Client: What surface of the target does this nanobody cover?

Consultant: It covers a hydrophobic patch flanked by acidic side chains, formed by strands, helices and loops of a bacterial polymerase beta nucleotidyltransferase domain-containing protein. All structures and binding outcomes here are computed predictions, with no experimental measurements behind them.

Client: The target sequence is: MINLDQGHLETVKRILAEHVPEFDVLAFGSRVTETVKEFSDLDLVIMTEEPLPLRRYTRLLNAFSESNLPIKVDVVDWSTTDESFRVIINRGTEVVHSAK

The starting nanobody is: QVQLVETGGGLVQAGGSLRLSCAASGRTSSTYSMAWFRQAPGTEREFVALIYPGGLALYADSVKGRFVISRDNDKNMAYLQMNSLKSEDTAIYYCGAGKTKTFKALVRPDGYDYWGQGTQVTVSS

Backbone model:
């Protein structure tokens, strides 16, 4: 379960479906694994096999920044992570967007 | 052609633990997704856990926090550590492997190309 307001979660899902519809996107970090503070970041990982083109990545970040979300959304490209960071991600995940 | 063989099933009391192993032979690739499914009599085969080629794990809600899937690509193995077992975990557990990499496909049995014979897990109260 993702510890996030339902309306904010729907905004996140809409942005993901628009910009990265072909990828699974998962939440990880404090909003999945522990009790969170109201303004904790939302950590997302896009399940890529190759690095996401910079323009797509930038457009996605801009869409989150231009949204009315009261929290920062951090987006990680799975293909660019190292093994130590993957261990952190694996502590707990929840699916936010399923690839179309 | 890939063959999958499950081991580690058995009888255990509620609250106990078991570790299942899935050995792959033949042309297994580190690019395969792997999963555990289970089937109790009179039910459909249901998703338990999956692990992406890069090691990310996802779980059915009914087992989150109790089960841990892992893989060792060098040994062509997948594992399911099952803790805090309940009577409703009683089932035949099947290991699956396939090239599909999307969550929607991987939570369904038809998302996998190869299956093992299954190993029985029985949880007594």
């Amino acid at each position: 379960m993702i510890n996030l307001d339902q309306g904010h979660l729907e905004t996140v899902k809409r942005i993901l479906a628009e910009h990265v519809p072909e990828f699974d996107v998962l939440a990880f970090g404090s909003r999945v694994t522990e009790t969170v503070k109201e303004f904790s970041d939302l950590d997302l990982v896009i399940m890529t096999e190759e690095p996401l083109p910079l323009r797509r990545y930038t457009r996605l970040l801009n869409a989150f920044s231009e949204s009315n979300l009261p929290i920062k959304v951090d987006v990680v490209d799975w293909s660019t992570t190292d093994e130590s960071f993957r261990v952190i991600i694996n502590r707990g995940t929840e699916v936010v967007h399923s690839a179309k | 052609q890939v063959q999958l063989v499950e081991t580690g099933g058995g009888l255990v009391q509620a609250g106990g633990s078991l570790r299942l192993s899935c050995a792959a032979s033949g042309r297994t690739s580190s690019t395969y997704s792997m999963a555990w499914f289970r089937q109790a009599p009179g039910t459909e085969r249901e998703f338990v856990a999956l692990i992406y080629p890069g090691g990310l794990a996802l779980y059915a809600d009914s087992v989150k926090g109790r089960f841990v899937i892992s893989r060792d690509n060098d040994k062509n193995m997948a594992y399911l550590q099952m803790n805090s077992l309940k009577s409703e975990d009683t089932a035949i557990y099947y290991c699956g492997a396939g090239k599909t990499k999307t969550f929607k496909a991987l939570v369904r049995p038809d998302g996998y190309d190869y299956w093992g014979q299954g190993t029985q897990v029985t949880v007594s109260s």

Numbering is sequential along each chain, not by an antibody scheme. Binder K101, in CDR3, lies against target E49 and forms a salt bridge with it. What does K101->Y do?

Consultant: Predicted affinity is much lower, and the variant has no reliable placement on the target. Tyrosine has no positive charge to pair with E49, which probably contributes.

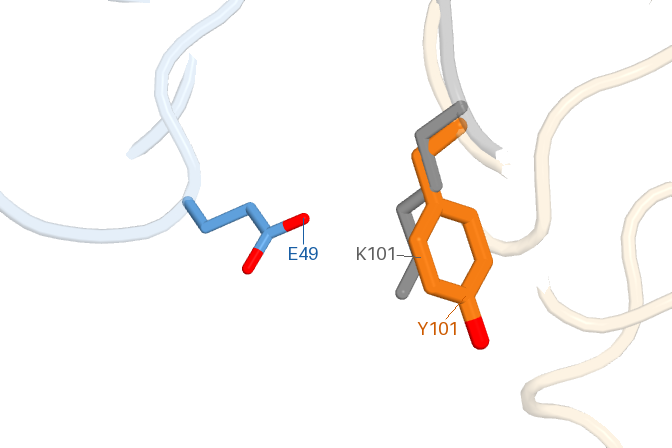
K101->Y beside target E49, with the old side chain gray, the new one orange and the target blue. The close-ups each come from a single predicted structure, whose polar contacts are dashed; a bond that most other predictions lack is treated as absent in the text.

Client: In CDR2, binder Y52 hydrogen-bonds to target D24 and rests on M47. What about Y52->H?

Consultant: Predicted affinity is about unchanged, so the starting design remains the current lead. Histidine keeps M47 but loses the hydrogen bond. Binder F103 gains packing against target D24, L26 and M47, which may compensate.

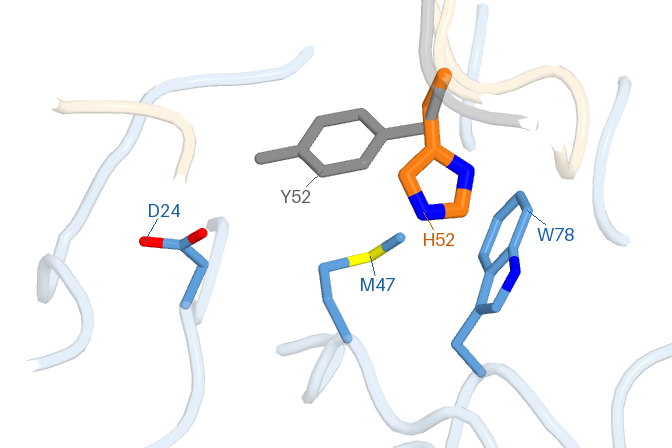
Y52->H with target D24, M47 and W78.

Client: Binder L58, also in CDR2, contacts target L26 and V95. How does L58->I fare?

Consultant: It is a better predicted binder and becomes the current lead. Isoleucine keeps only the L26 contact. Branching nearer the backbone may suit this hydrophobic strand surface, but the contacts alone don't explain the gain.

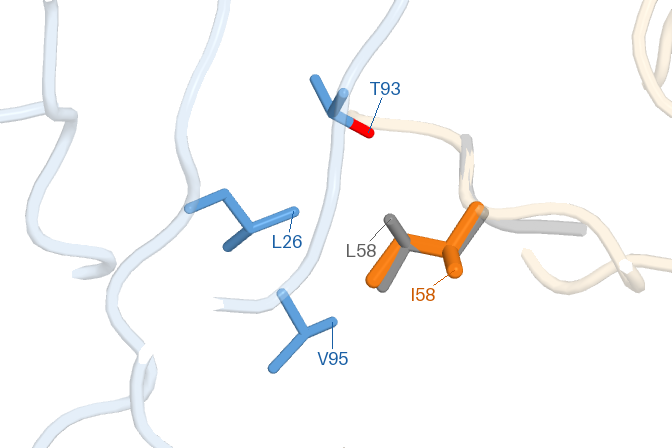
L58->I with target L26, T93 and V95.

Client: In CDR3, binder F103 sits against target V95, and its backbone hydrogen-bonds to D24. And F103->M?

Consultant: This variant is a far poorer predicted binder, with no dependable bound structure. A flexible chain may not brace the loop as a rigid ring does.

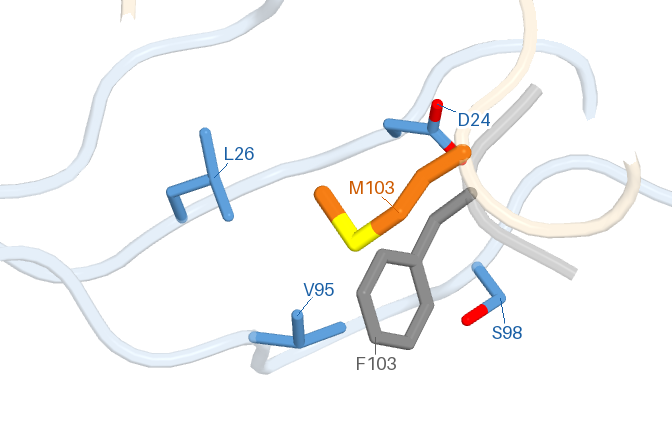
F103->M with target D24, L26, V95 and S98.

Client: Its binder neighbor T102 touches target A99. What happens with T102->S?

Consultant: Predicted affinity is higher, so the current lead now carries both L58->I and T102->S. Serine still touches A99 and adds a hydrogen bond to its backbone. Losing the methyl group probably lets the hydroxyl turn toward that loop.

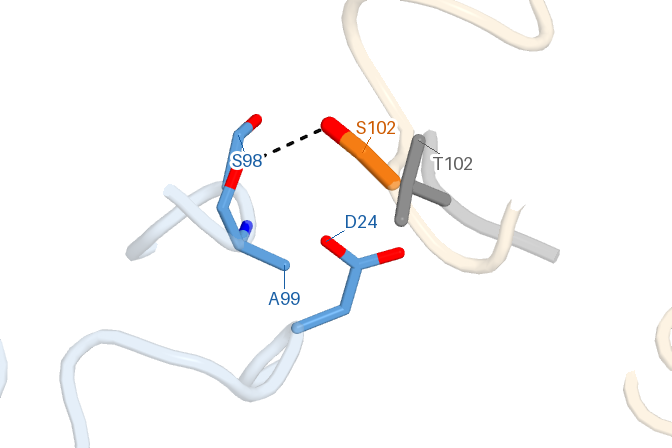
T102->S with target D24, S98 and A99.

Client: Binder Y52 now rests on target D24 and M47, still hydrogen-bonding to D24. What about Y52->D?

Consultant: Predicted affinity is far lower, and no convincing complex emerges. Aspartate removes the ring and likely puts a repelling negative charge beside D24.

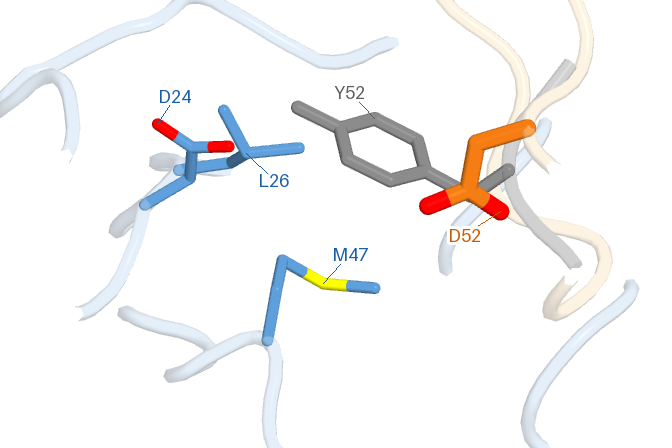
Y52->D with target D24, L26 and M47.

Client: What does F103->P do, given that binder residue's V95 contact and backbone bond to target D24?

Consultant: It makes a much poorer predicted binder whose position on the target is uncertain. Proline lacks a backbone NH and restricts loop shape, so it could disrupt both interactions.

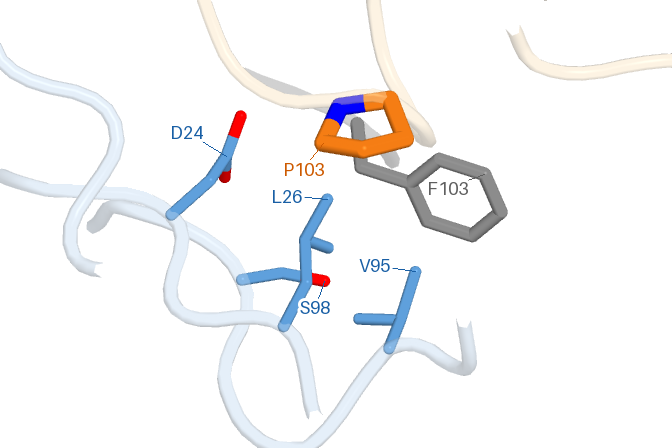
F103->P with target D24, L26, V95 and S98.

Client: Binder K101 still pairs with target E49. How does K101->S compare?

Consultant: Predicted affinity is lower than the current lead's. Serine only grazes target D24 and A99, and seems too short, besides being uncharged, to engage E49.

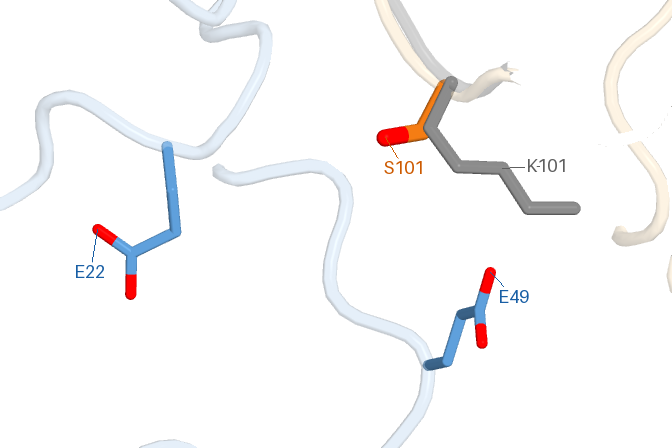
K101->S with target E22 and E49.

Client: What about Y52->H in the current lead, where the tyrosine contacts target D24 and M47?

Consultant: This time predicted affinity is much lower. Again histidine keeps M47 and loses the D24 bond, while binder F103 gains target D24, L26 and M47. But F103 also leaves target V95, and binder S102 loses its packing and hydrogen bond with target A99. The mutation may shift CDR3 and undo the serine's benefit, so a change tolerated in one background can be costly in another.

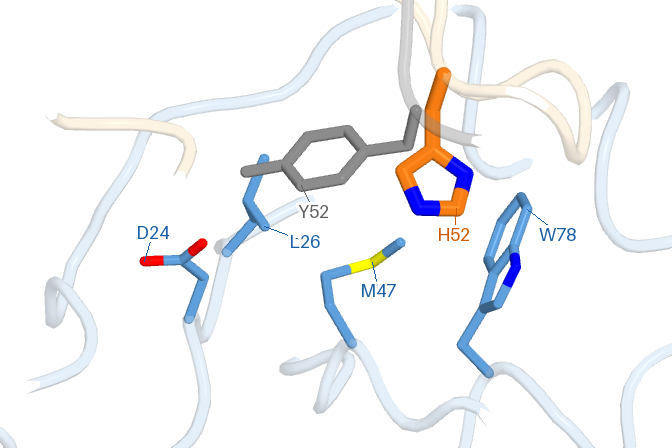
Y52->H with target D24, L26, M47 and W78.

Client: And K101->Y in this background, replacing the lysine that pairs with target E49?

Consultant: It is a far poorer predicted binder. Tyrosine does lie against E49, but that contact apparently cannot replace the attraction of opposite charges.

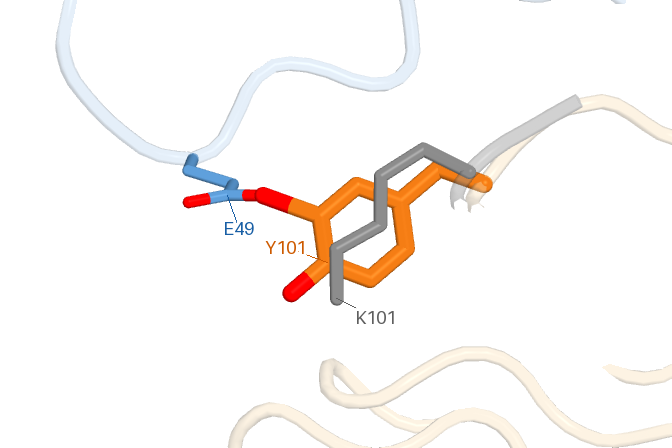
K101->Y with target E49.

Client: Binder G55, in CDR2, hydrogen-bonds through its backbone to target N90. What comes of G55->Y?

Consultant: Predicted affinity is lower. The N90 bond survives, the ring gains no contact, and binder K104 loses its contact with target S98. Glycine may allow a loop shape that tyrosine strains.

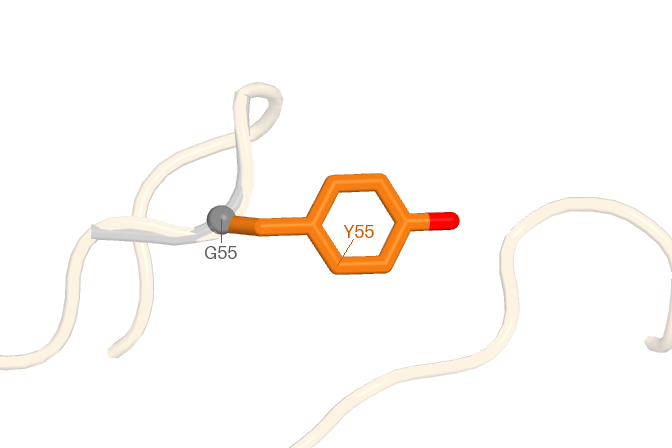
G55->Y, with no target residue close enough to be drawn.

Client: How about Y52->R, at the binder tyrosine that meets target D24 and M47?

Consultant: The variant is a much poorer predicted binder and cannot be placed with confidence. Arginine could in principle pair with D24, so tyrosine's shape and hydroxyl position probably matter more than an opposite charge.

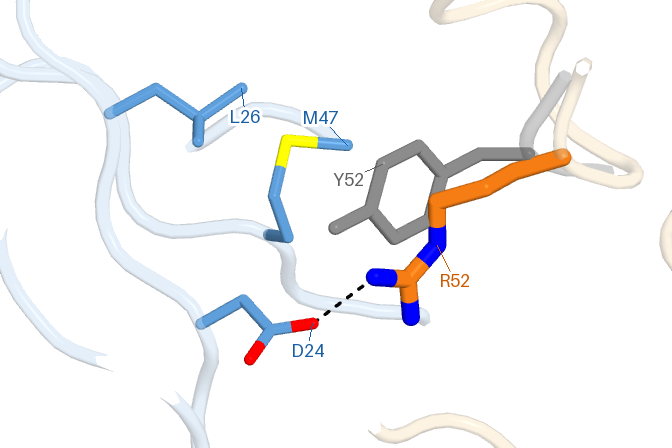
Y52->R with target D24, L26 and M47.

Client: Binder F103 touches target V95 and bonds to D24. What does F103->L give?

Consultant: Predicted affinity is far lower. Yet leucine keeps both interactions, and binder L56 gains contact with target N90. The contacts don't explain the drop, though the ring's size and flatness may matter.

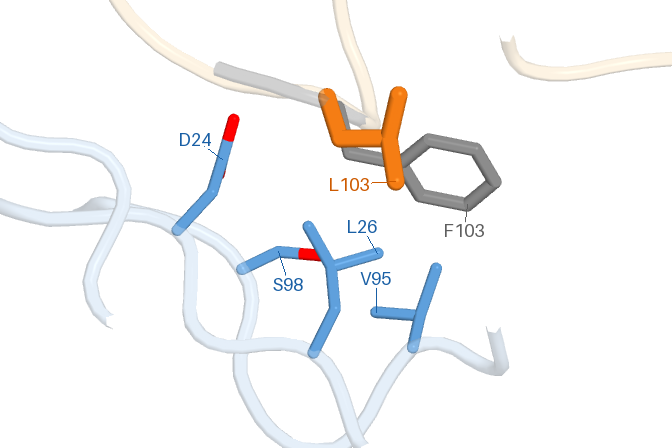
F103->L with target D24, L26, V95 and S98.

Client: In CDR2, binder L56 nestles against target M47 and W78. What about L56->Q?

Consultant: It yields a much poorer predicted binder with no trustworthy bound arrangement. Burying a polar amide among those hydrophobic side chains is probably costly.

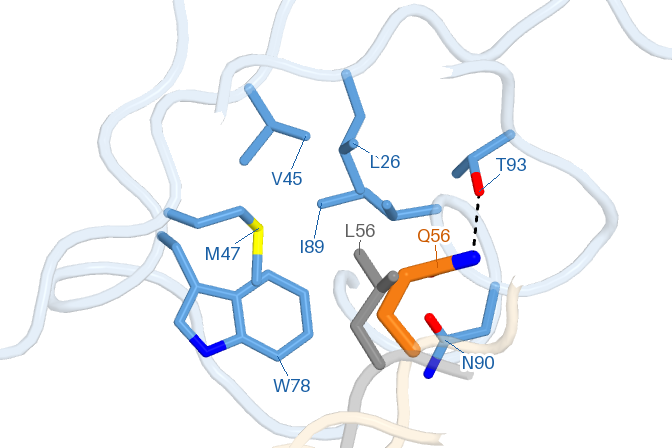
L56->Q with target residues including L26, M47 and W78.

Client: And F103->M in the current lead, where the phenylalanine meets target V95 and D24?

Consultant: Predicted affinity is again much lower, and the complex remains uncertain. The carried mutations apparently don't make the ring dispensable.

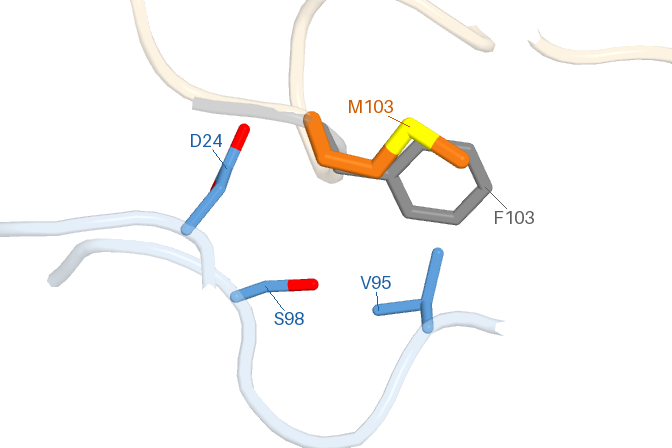
F103->M with target D24, V95 and S98.

Client: How does K101->F fare at the binder's salt bridge to target E49?

Consultant: It is a far poorer predicted binder, lacking a reliable placement. Like tyrosine, phenylalanine trades charge for a bulky ring, which likely suits this acidic loop badly.

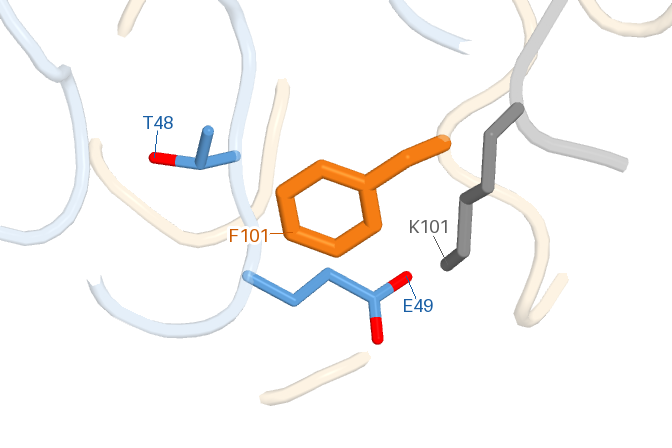
K101->F with target T48 and E49.

Client: What about K101->H, at that same partner of target E49?

Consultant: Predicted affinity is lower. Histidine only brushes target D24 and E49. Shorter than lysine and mostly neutral, it probably cannot sustain the salt bridge, though like serine it costs less than the larger rings.

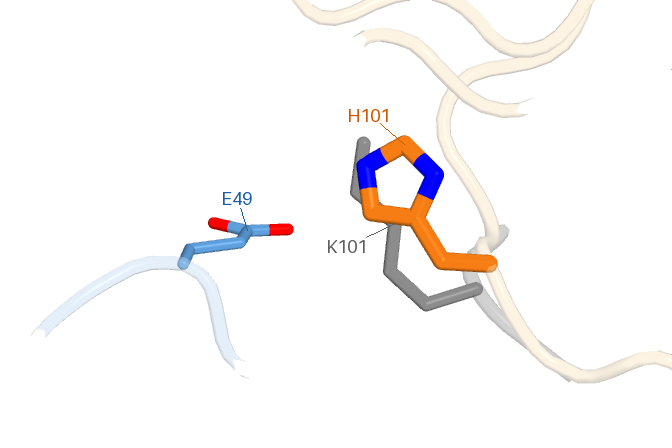
K101->H with target E49.

Client: Binder L56 lies against target M47 and W78. What does L56->F do?

Consultant: Predicted affinity is much lower, with no credible bound structure. Phenylalanine is hydrophobic but may be too large. Together with glutamine, it suggests that both size and polarity matter here.

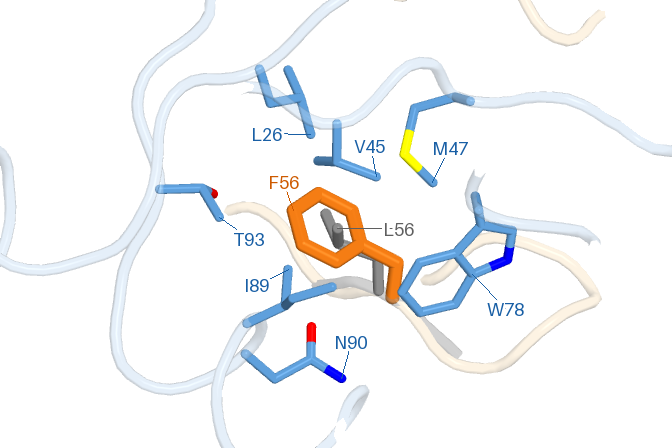
L56->F with target residues including V45, M47, W78 and I89.

Client: Which design comes out best overall?

Consultant: The variant carrying L58->I and T102->S is a far better predicted binder than the start, although confidence in its modelled interface is moderate.

Its sequence is: QVQLVETGGGLVQAGGSLRLSCAASGRTSSTYSMAWFRQAPGTEREFVALIYPGGLAIYADSVKGRFVISRDNDKNMAYLQMNSLKSEDTAIYYCGAGKTKSFKALVRPDGYDYWGQGTQVTVSS

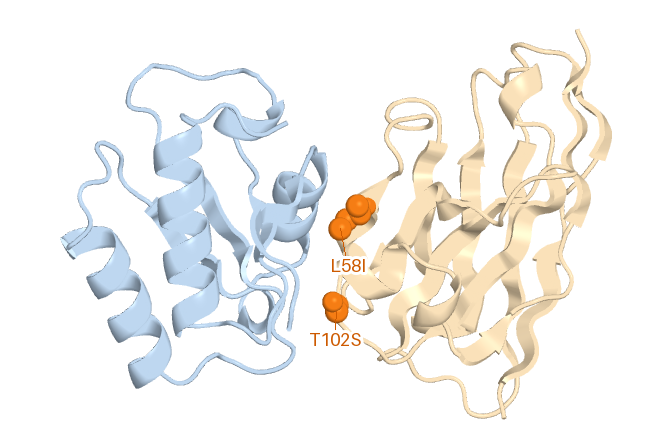
The whole final complex, with the target pale blue, the binder pale orange and the side chains from L58->I and T102->S as orange spheres.

Client: So what does this target want from a binder?

Consultant: The predictions favor closely fitting hydrophobic side chains with polar partners around them. In CDR2, that means tyrosine at 52 for target D24 and M47, leucine at 56 for M47 and W78, and isoleucine at 58 for L26. Glycine is preferred to tyrosine at 55, in a stretch whose backbone hydrogen-bonds to target R86 and N90.

In CDR3, they favor lysine at 101 for target E49, serine at 102 for the A99 backbone, and phenylalanine at 103 by V95 and D24. Binder K64, in the framework, pairs with target E94, and binder K104 touches target S98, but no mutation tests either.

The predictions argue against removing the charge at 101, especially with a large ring, replacing the aromatic residues at 52 or 103, and putting a polar or bulkier side chain at 56. The changes they reward are small adjustments of shape that preserve each position's chemistry.